Shaping a minibinder against a DUF4224 domain-containing protein

The surface this binder covers, on a DUF4224 domain-containing protein from Rhodanobacteraceae, is built from helices and their adjoining loops, with hydrophobic side chains set among polar and charged ones. All structures and binding outcomes here are computed predictions, untested by experiment.

Target sequence: MDQPNHIIDADHLRKISGKKSVAAIRRWASRQGIRCGDGAAGPWTTLEALNFALGVPISPAANDSYGGDIL

Starting binder, 88 residues: SLMRLRRRLRRIVRELKRINNPDQEITIKTAIASARYALRHGTLTDKAIDFLDNQIEIAKKDPKLSRALRRLVRAMKELKAVVAALNS

This is the structural model for those sequences.
Amino acid sequence: MDQPNHIIDADHLRKISGKKSVAAIRRWASRQGIRCGDGAAGPWTTLEALNFALGVPISPAANDSYGGDIL
Amino acid sequence: SLMRLRRRLRRIVRELKRINNPDQEITIKTAIASARYALRHGTLTDKAIDFLDNQIEIAKKDPKLSRALRRLVRAMKELKAVVAALNS
């Protein structure tokens, strides 16, 4: 189910970073400016935090149907 | 021109939406968000472009995704160059 604050768990962080260890993932995230939580299953973040770090924040007031991608 | 680039970006978004890759769903969502941001704001950060560029190699086992990402990165680099030239 697609949610505004989609959780990115440790498995997905491994996939998008190409790193395997918790320490390597945290260093990668820190270099990107991605804020991460410290969870029992490892580091986690959100799609919003990832996109904010990349400078492409998703507008919280707008749903996806109002973006320029519709046309 | 900007009109042609915007049409390319919209086509790439549609292509990304058709890709079924649960292992890389975050990359797909971020790629779409990046394209939408560029369409709304006319530019994109180097961090976003670099992130997506790095995802091409990570996604190489999925040719549809890696191709879409390559097309997206190229379009975004072209967009930045056009906007920089207009603002110089």

At the start, the binder's second helix lays I26 against target I8, H12 and I16, and Y37 against target V56 and P57. Its third helix sets F51 against target W28, L50 and L54. Each mutant is made from the best design so far and compared with it, and every substitution is in the binder.

When P22→S + S34→R is applied, binding is predicted to weaken. Loop residue 22 loses its backbone hydrogen bond to target H12, while the arginine in helix 2 reaches target L54. The binder shifts, gaining contact with target S17 but letting go at target L47, N51 and V56. The long arginine may force this movement, though neither substitution is tested alone.

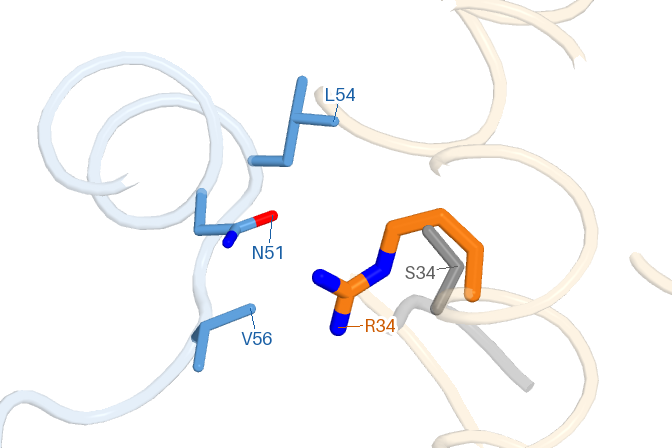
S34→R near target N51, L54 and V56, with the old side chain gray, the new one orange and target residues blue. In every panel, a dashed line is a polar contact in that particular model; only those that persist from model to model count as bonds in the text.

For D23→E + T30→L, the predicted verdict is unfavorable. The loop glutamate still touches target K15 but lacks the aspartate's salt bridge. In helix 2, leucine trades a hydrogen bond to target N51 for contact with target L50 and L54. Keeping a charge does not guarantee keeping an ion pair.

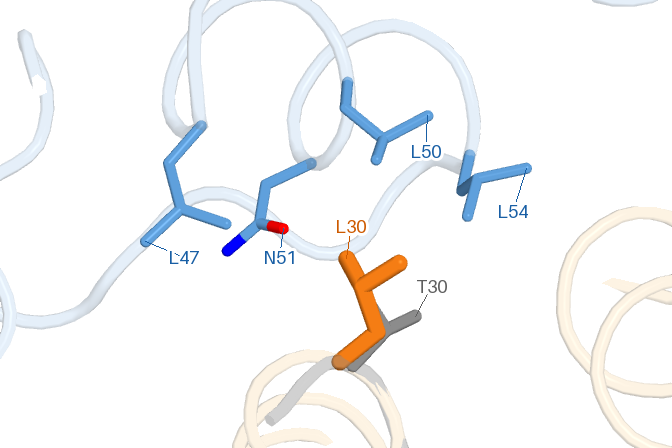
T30→L beside target L47, L50, N51 and L54.

In the modelled complex, K17→G + A48→M binds less favorably than the best design so far. The methionine in helix 3 settles against target V56, but binder L44 loses that same partner. Position 17 has no lasting target contact, so any cost of glycine may come from loosening helix 1.

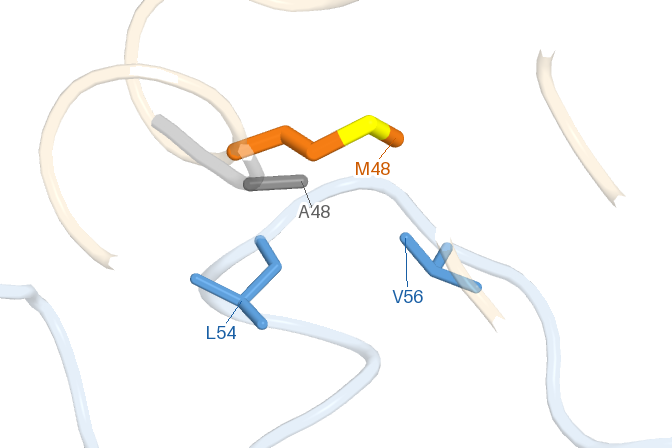
A48→M beside target L54 and V56.

The Q55→D mutant is predicted to be a severely impaired binder. Glutamine in helix 3 rests on target I16 and hydrogen-bonds to its backbone; with aspartate, no reliable binding arrangement emerges. Aspartate is shorter, charged and lacks the amide's hydrogen-bond donor, which probably makes it a poor partner there.

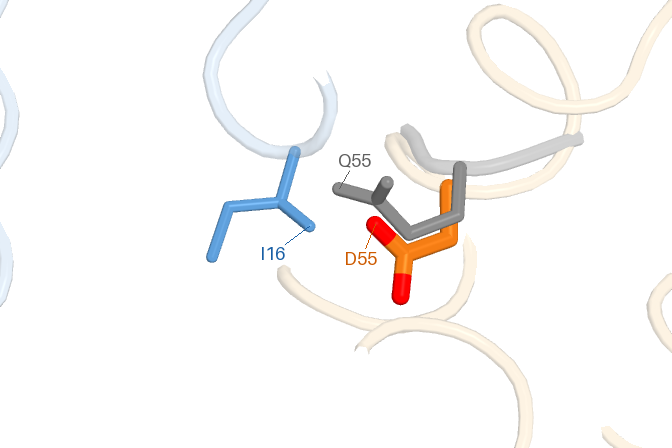
Q55→D laid onto the earlier design's pose, beside target I16.

With K29→L, predicted binding stays about the same. Leucine in helix 2 keeps the contact with target L47 and gives up the salt bridge to target D2, suggesting that this ion pair is dispensable. The lysine is retained.

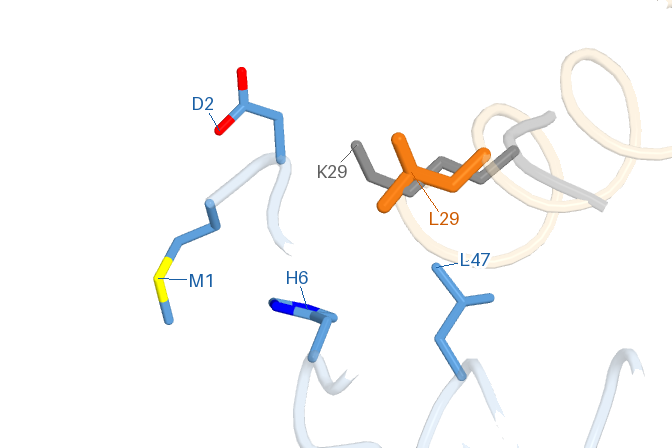
K29→L beside target M1, D2, H6 and L47.

Looking at R10→Y + K47→E + A48→S, the computed verdict is strongly unfavorable. Previously, R10 in helix 1 touches target D69, and K47 in helix 3 hydrogen-bonds to the backbone of target Q32. The mutant cannot be placed with confidence. Losing positive charge is a plausible cause, but the three effects cannot be separated.

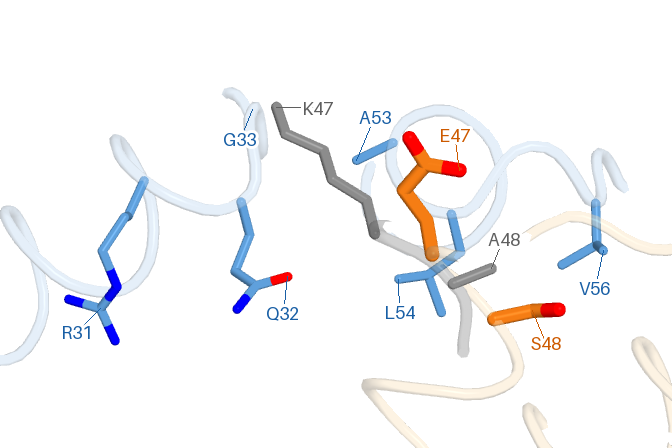
K47→E and A48→S near target Q32, A53, L54 and V56.

As modelled, Y37→L + K47→R + R67→K binds less well than the best design so far, still the starting sequence. Leucine only grazes the target loop where tyrosine covers V56 and P57, perhaps because it lacks the broad ring. R47 hydrogen-bonds to the backbone of target A53 instead of Q32, and position 67 in helix 4 stays out of contact.

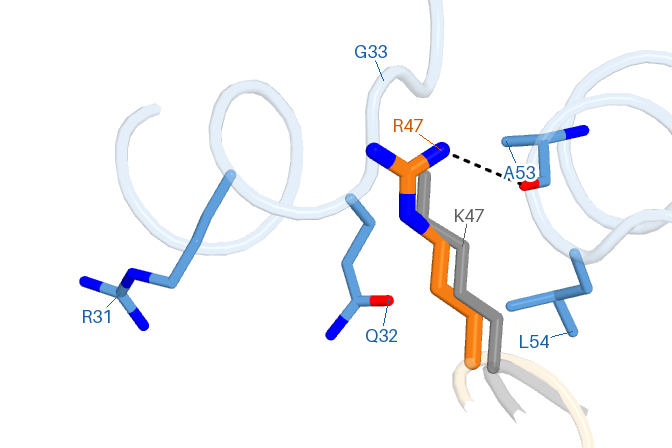
K47→R near target Q32, A53 and L54.

The E25→W + T45→S mutant is predicted to be an improved binder, and both substitutions carry forward. Tryptophan in helix 2 lies against target H12 and hydrogen-bonds to it, where glutamate hardly reaches. The loop serine keeps threonine's hydrogen bond to the backbone of target L54 but drops its contact with target G55. Either substitution could account for the gain.

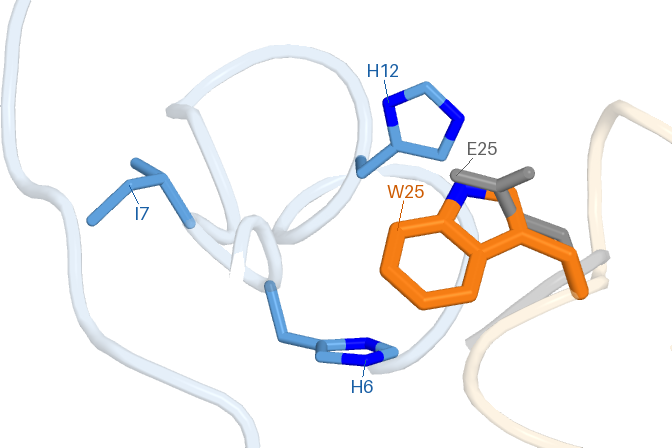
E25→W beside target H6, I7 and H12.

When Y37→N + E57→R + I58→V is applied, binding is expected to weaken. In helix 3, valine picks up target I16 and the arginine finds no steady partner. Asparagine gives up tyrosine's packing against target V56 and P57, again suggesting that this loop suits a large ring.

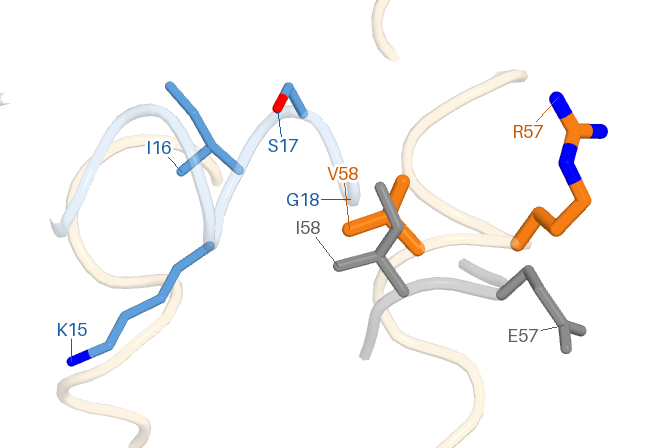
I58→V and E57→R near target K15, I16, S17 and G18.

For T30→V + A38→M + I58→L, the predicted verdict is favorable, and this becomes the best design so far. Valine, similar in shape to threonine, exchanges the hydrogen bond to target N51 for nonpolar contact with target L50. L58 sits against target I16 and G18, which isoleucine only brushes, and binder F51 also reaches target I16. M38 in helix 2 makes no lasting target contact. Better hydrophobic packing is a likely explanation, though the credit belongs to the set.

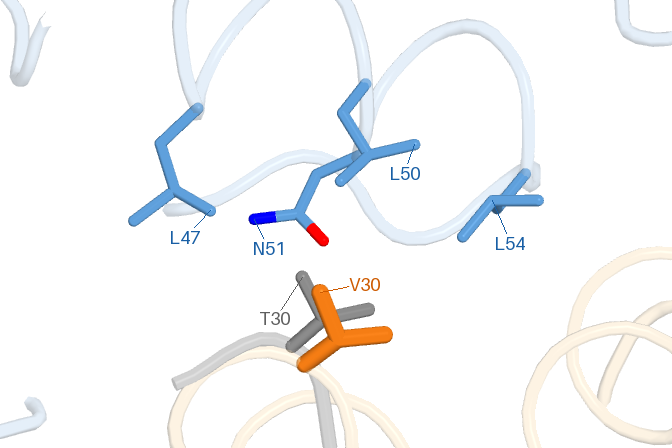
T30→V beside target L47, L50, N51 and L54.

In the computed complex, S34→I + Q55→D binds far less favorably than the best design so far. The glutamine that bonds to the backbone of target I16 is gone, and the binder's placement becomes uncertain. Aspartate alone has this effect earlier, so little can be learned about the isoleucine.

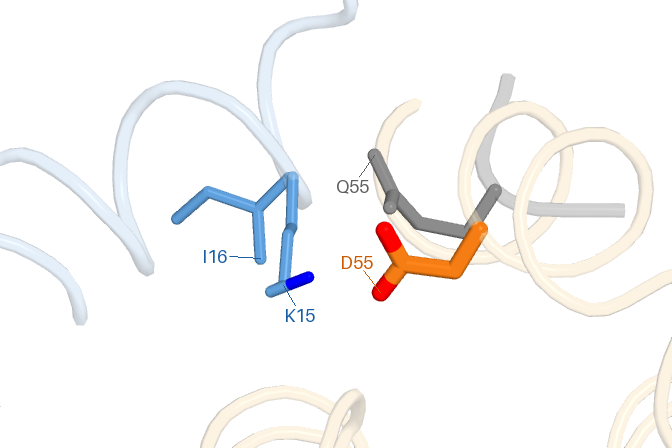
Q55→D beside target K15 and I16.

The prediction for F51→M is a greatly impaired binder. Phenylalanine spans target I16, W28, L50 and L54, and with methionine no dependable complex appears. Hydrophobicity alone seems insufficient: a flexible chain probably cannot fill this patch as a flat, rigid ring does.

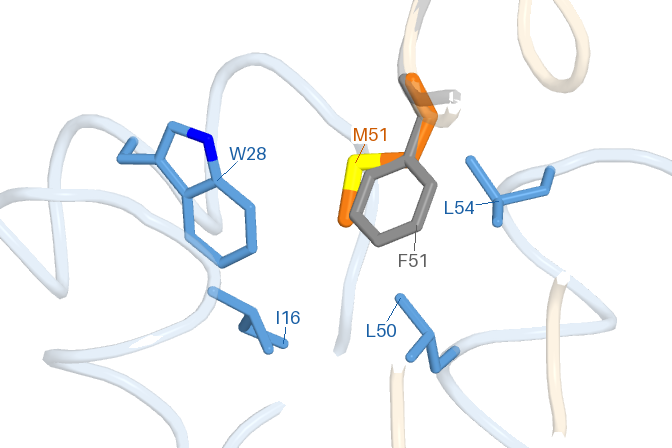
F51→M among target I16, W28, L50 and L54.

With I12→L + I26→F + L58→V, binding is expected to weaken sharply. Binder position 12 in helix 1 is away from the contacts, but I26 and L58 both meet target I16, and the mutant has no convincing fit. Phenylalanine may crowd target I8, H12 and I16, while valine shortens the reach from position 58.

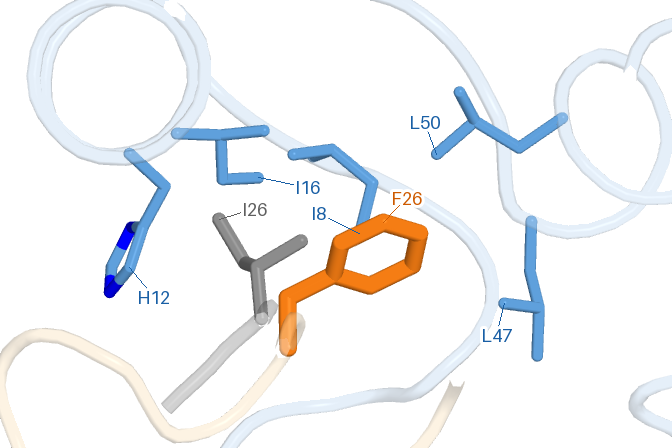
I26→F among target I8, H12, I16, L47 and L50.

Looking at W25→E, the computed verdict is favorable, and the reversion is kept. Glutamate surrenders tryptophan's contact with target H6 and its hydrogen bond to target H12. Elsewhere, binder Y37 regains target P57, while F51 loses target L50. These contacts do not clearly explain the gain, but the result suggests that tryptophan's extra interactions bring no net benefit in this background.

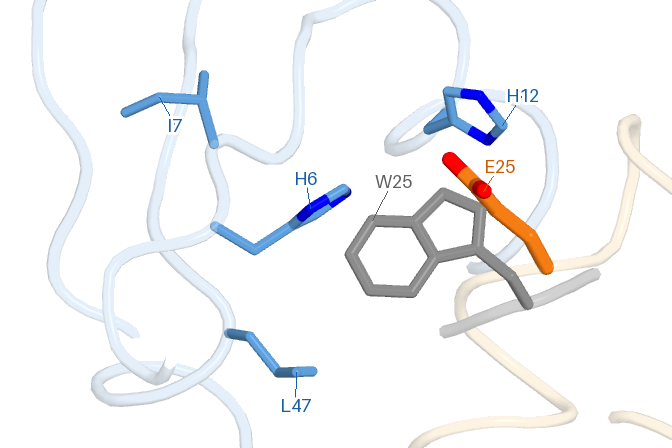
W25→E near target H6, I7, H12 and L47.

As modelled, Q24→I + I26→V + L58→A binds much less favorably than the best design so far. The loop isoleucine only skims the target. V26 keeps target I8 and H12, but binder positions 26, 51 and 58 all lose target I16. The smaller side chains probably leave that hydrophobic residue poorly covered.

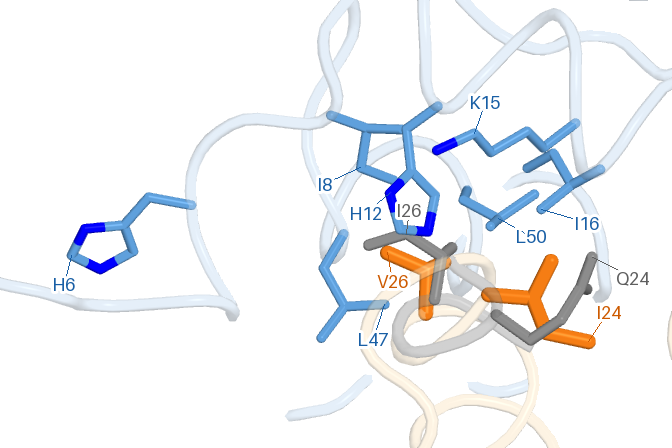
I26→V and Q24→I near target I8, H12, K15 and I16.

The P22→Y + E25→S + K47→I mutant is predicted to be an impaired binder. Tyrosine adds packing and a backbone hydrogen bond at target H12, serine remains marginal, and isoleucine keeps lysine's contact with target L54. Binder Q55 stops resting on target I16, which may matter, but the contacts offer no clear explanation.

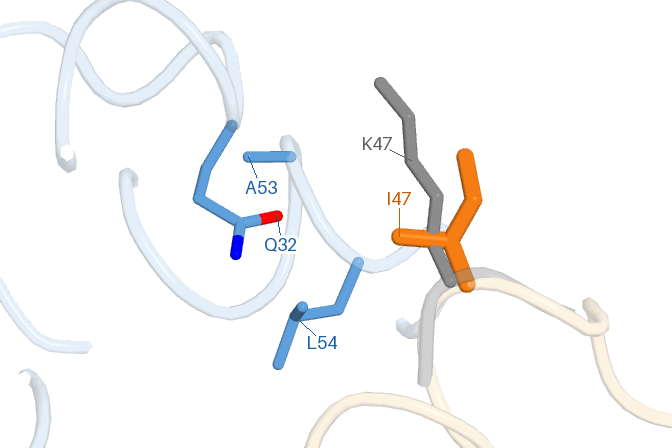
K47→I beside target Q32, A53 and L54.

When D23→G + T27→S + Q55→F is applied, predicted binding weakens greatly, and no trustworthy pose remains. Glycine removes the salt bridge to target K15, serine trims a helix 2 residue near target I16, and phenylalanine cannot supply glutamine's hydrogen bond. The last change is a natural suspect given Q55→D, although all three may contribute.

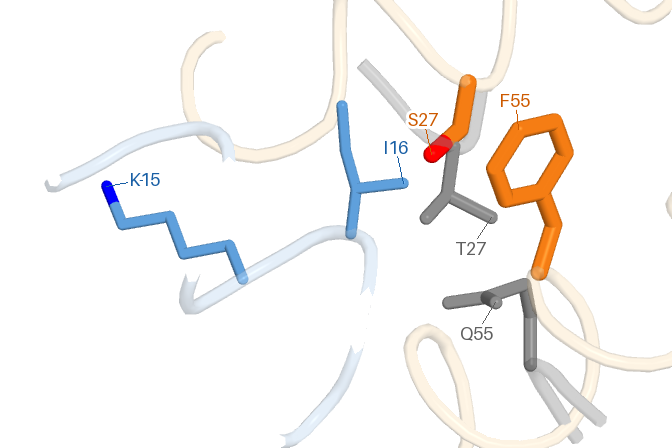
Q55→F and T27→S beside target K15 and I16.

The best design overall is the one left by the W25→E reversion, differing from the start by T30→V + A38→M + T45→S + I58→L. It is predicted to bind far better than the starting design, with a confidently modelled interface.

Final sequence: SLMRLRRRLRRIVRELKRINNPDQEITIKVAIASARYMLRHGTLSDKAIDFLDNQIELAKKDPKLSRALRRLVRAMKELKAVVAALNS

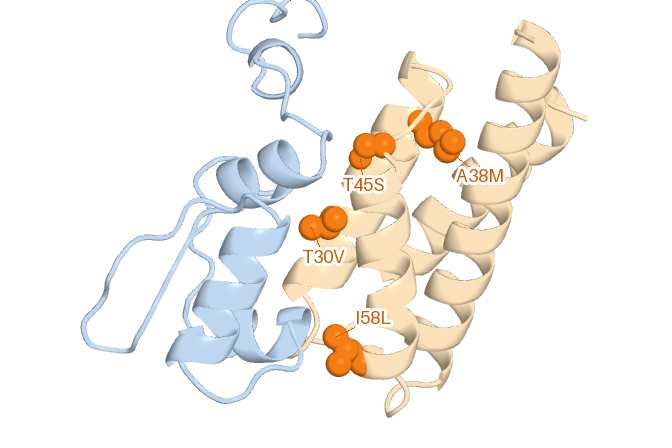
The final complex, with the target pale blue, the binder pale orange and side chains that differ from the start as orange spheres.

The predictions favor a binder that surrounds target I16 and covers the neighboring hydrophobic surface at target W28, L50 and L54. Single substitutions give the clearest support for an aromatic ring at binder position 51 and a glutamine at 55 that bonds to the target backbone. Combined substitutions point, less firmly, to isoleucine at 26, valine at 30, leucine at 58, tyrosine at 37 over target V56 and P57, and aspartate at 23 paired with target K15. A small hydroxyl side chain at 45 maintains the hydrogen bond to the backbone of target L54.

The predictions disfavor aspartate at binder position 55, methionine at 51 and, in the final background, tryptophan at 25. They also caution against resizing the side chain at 26 or shrinking those at 37 and 58, whereas position 29 accepts lysine or leucine about equally.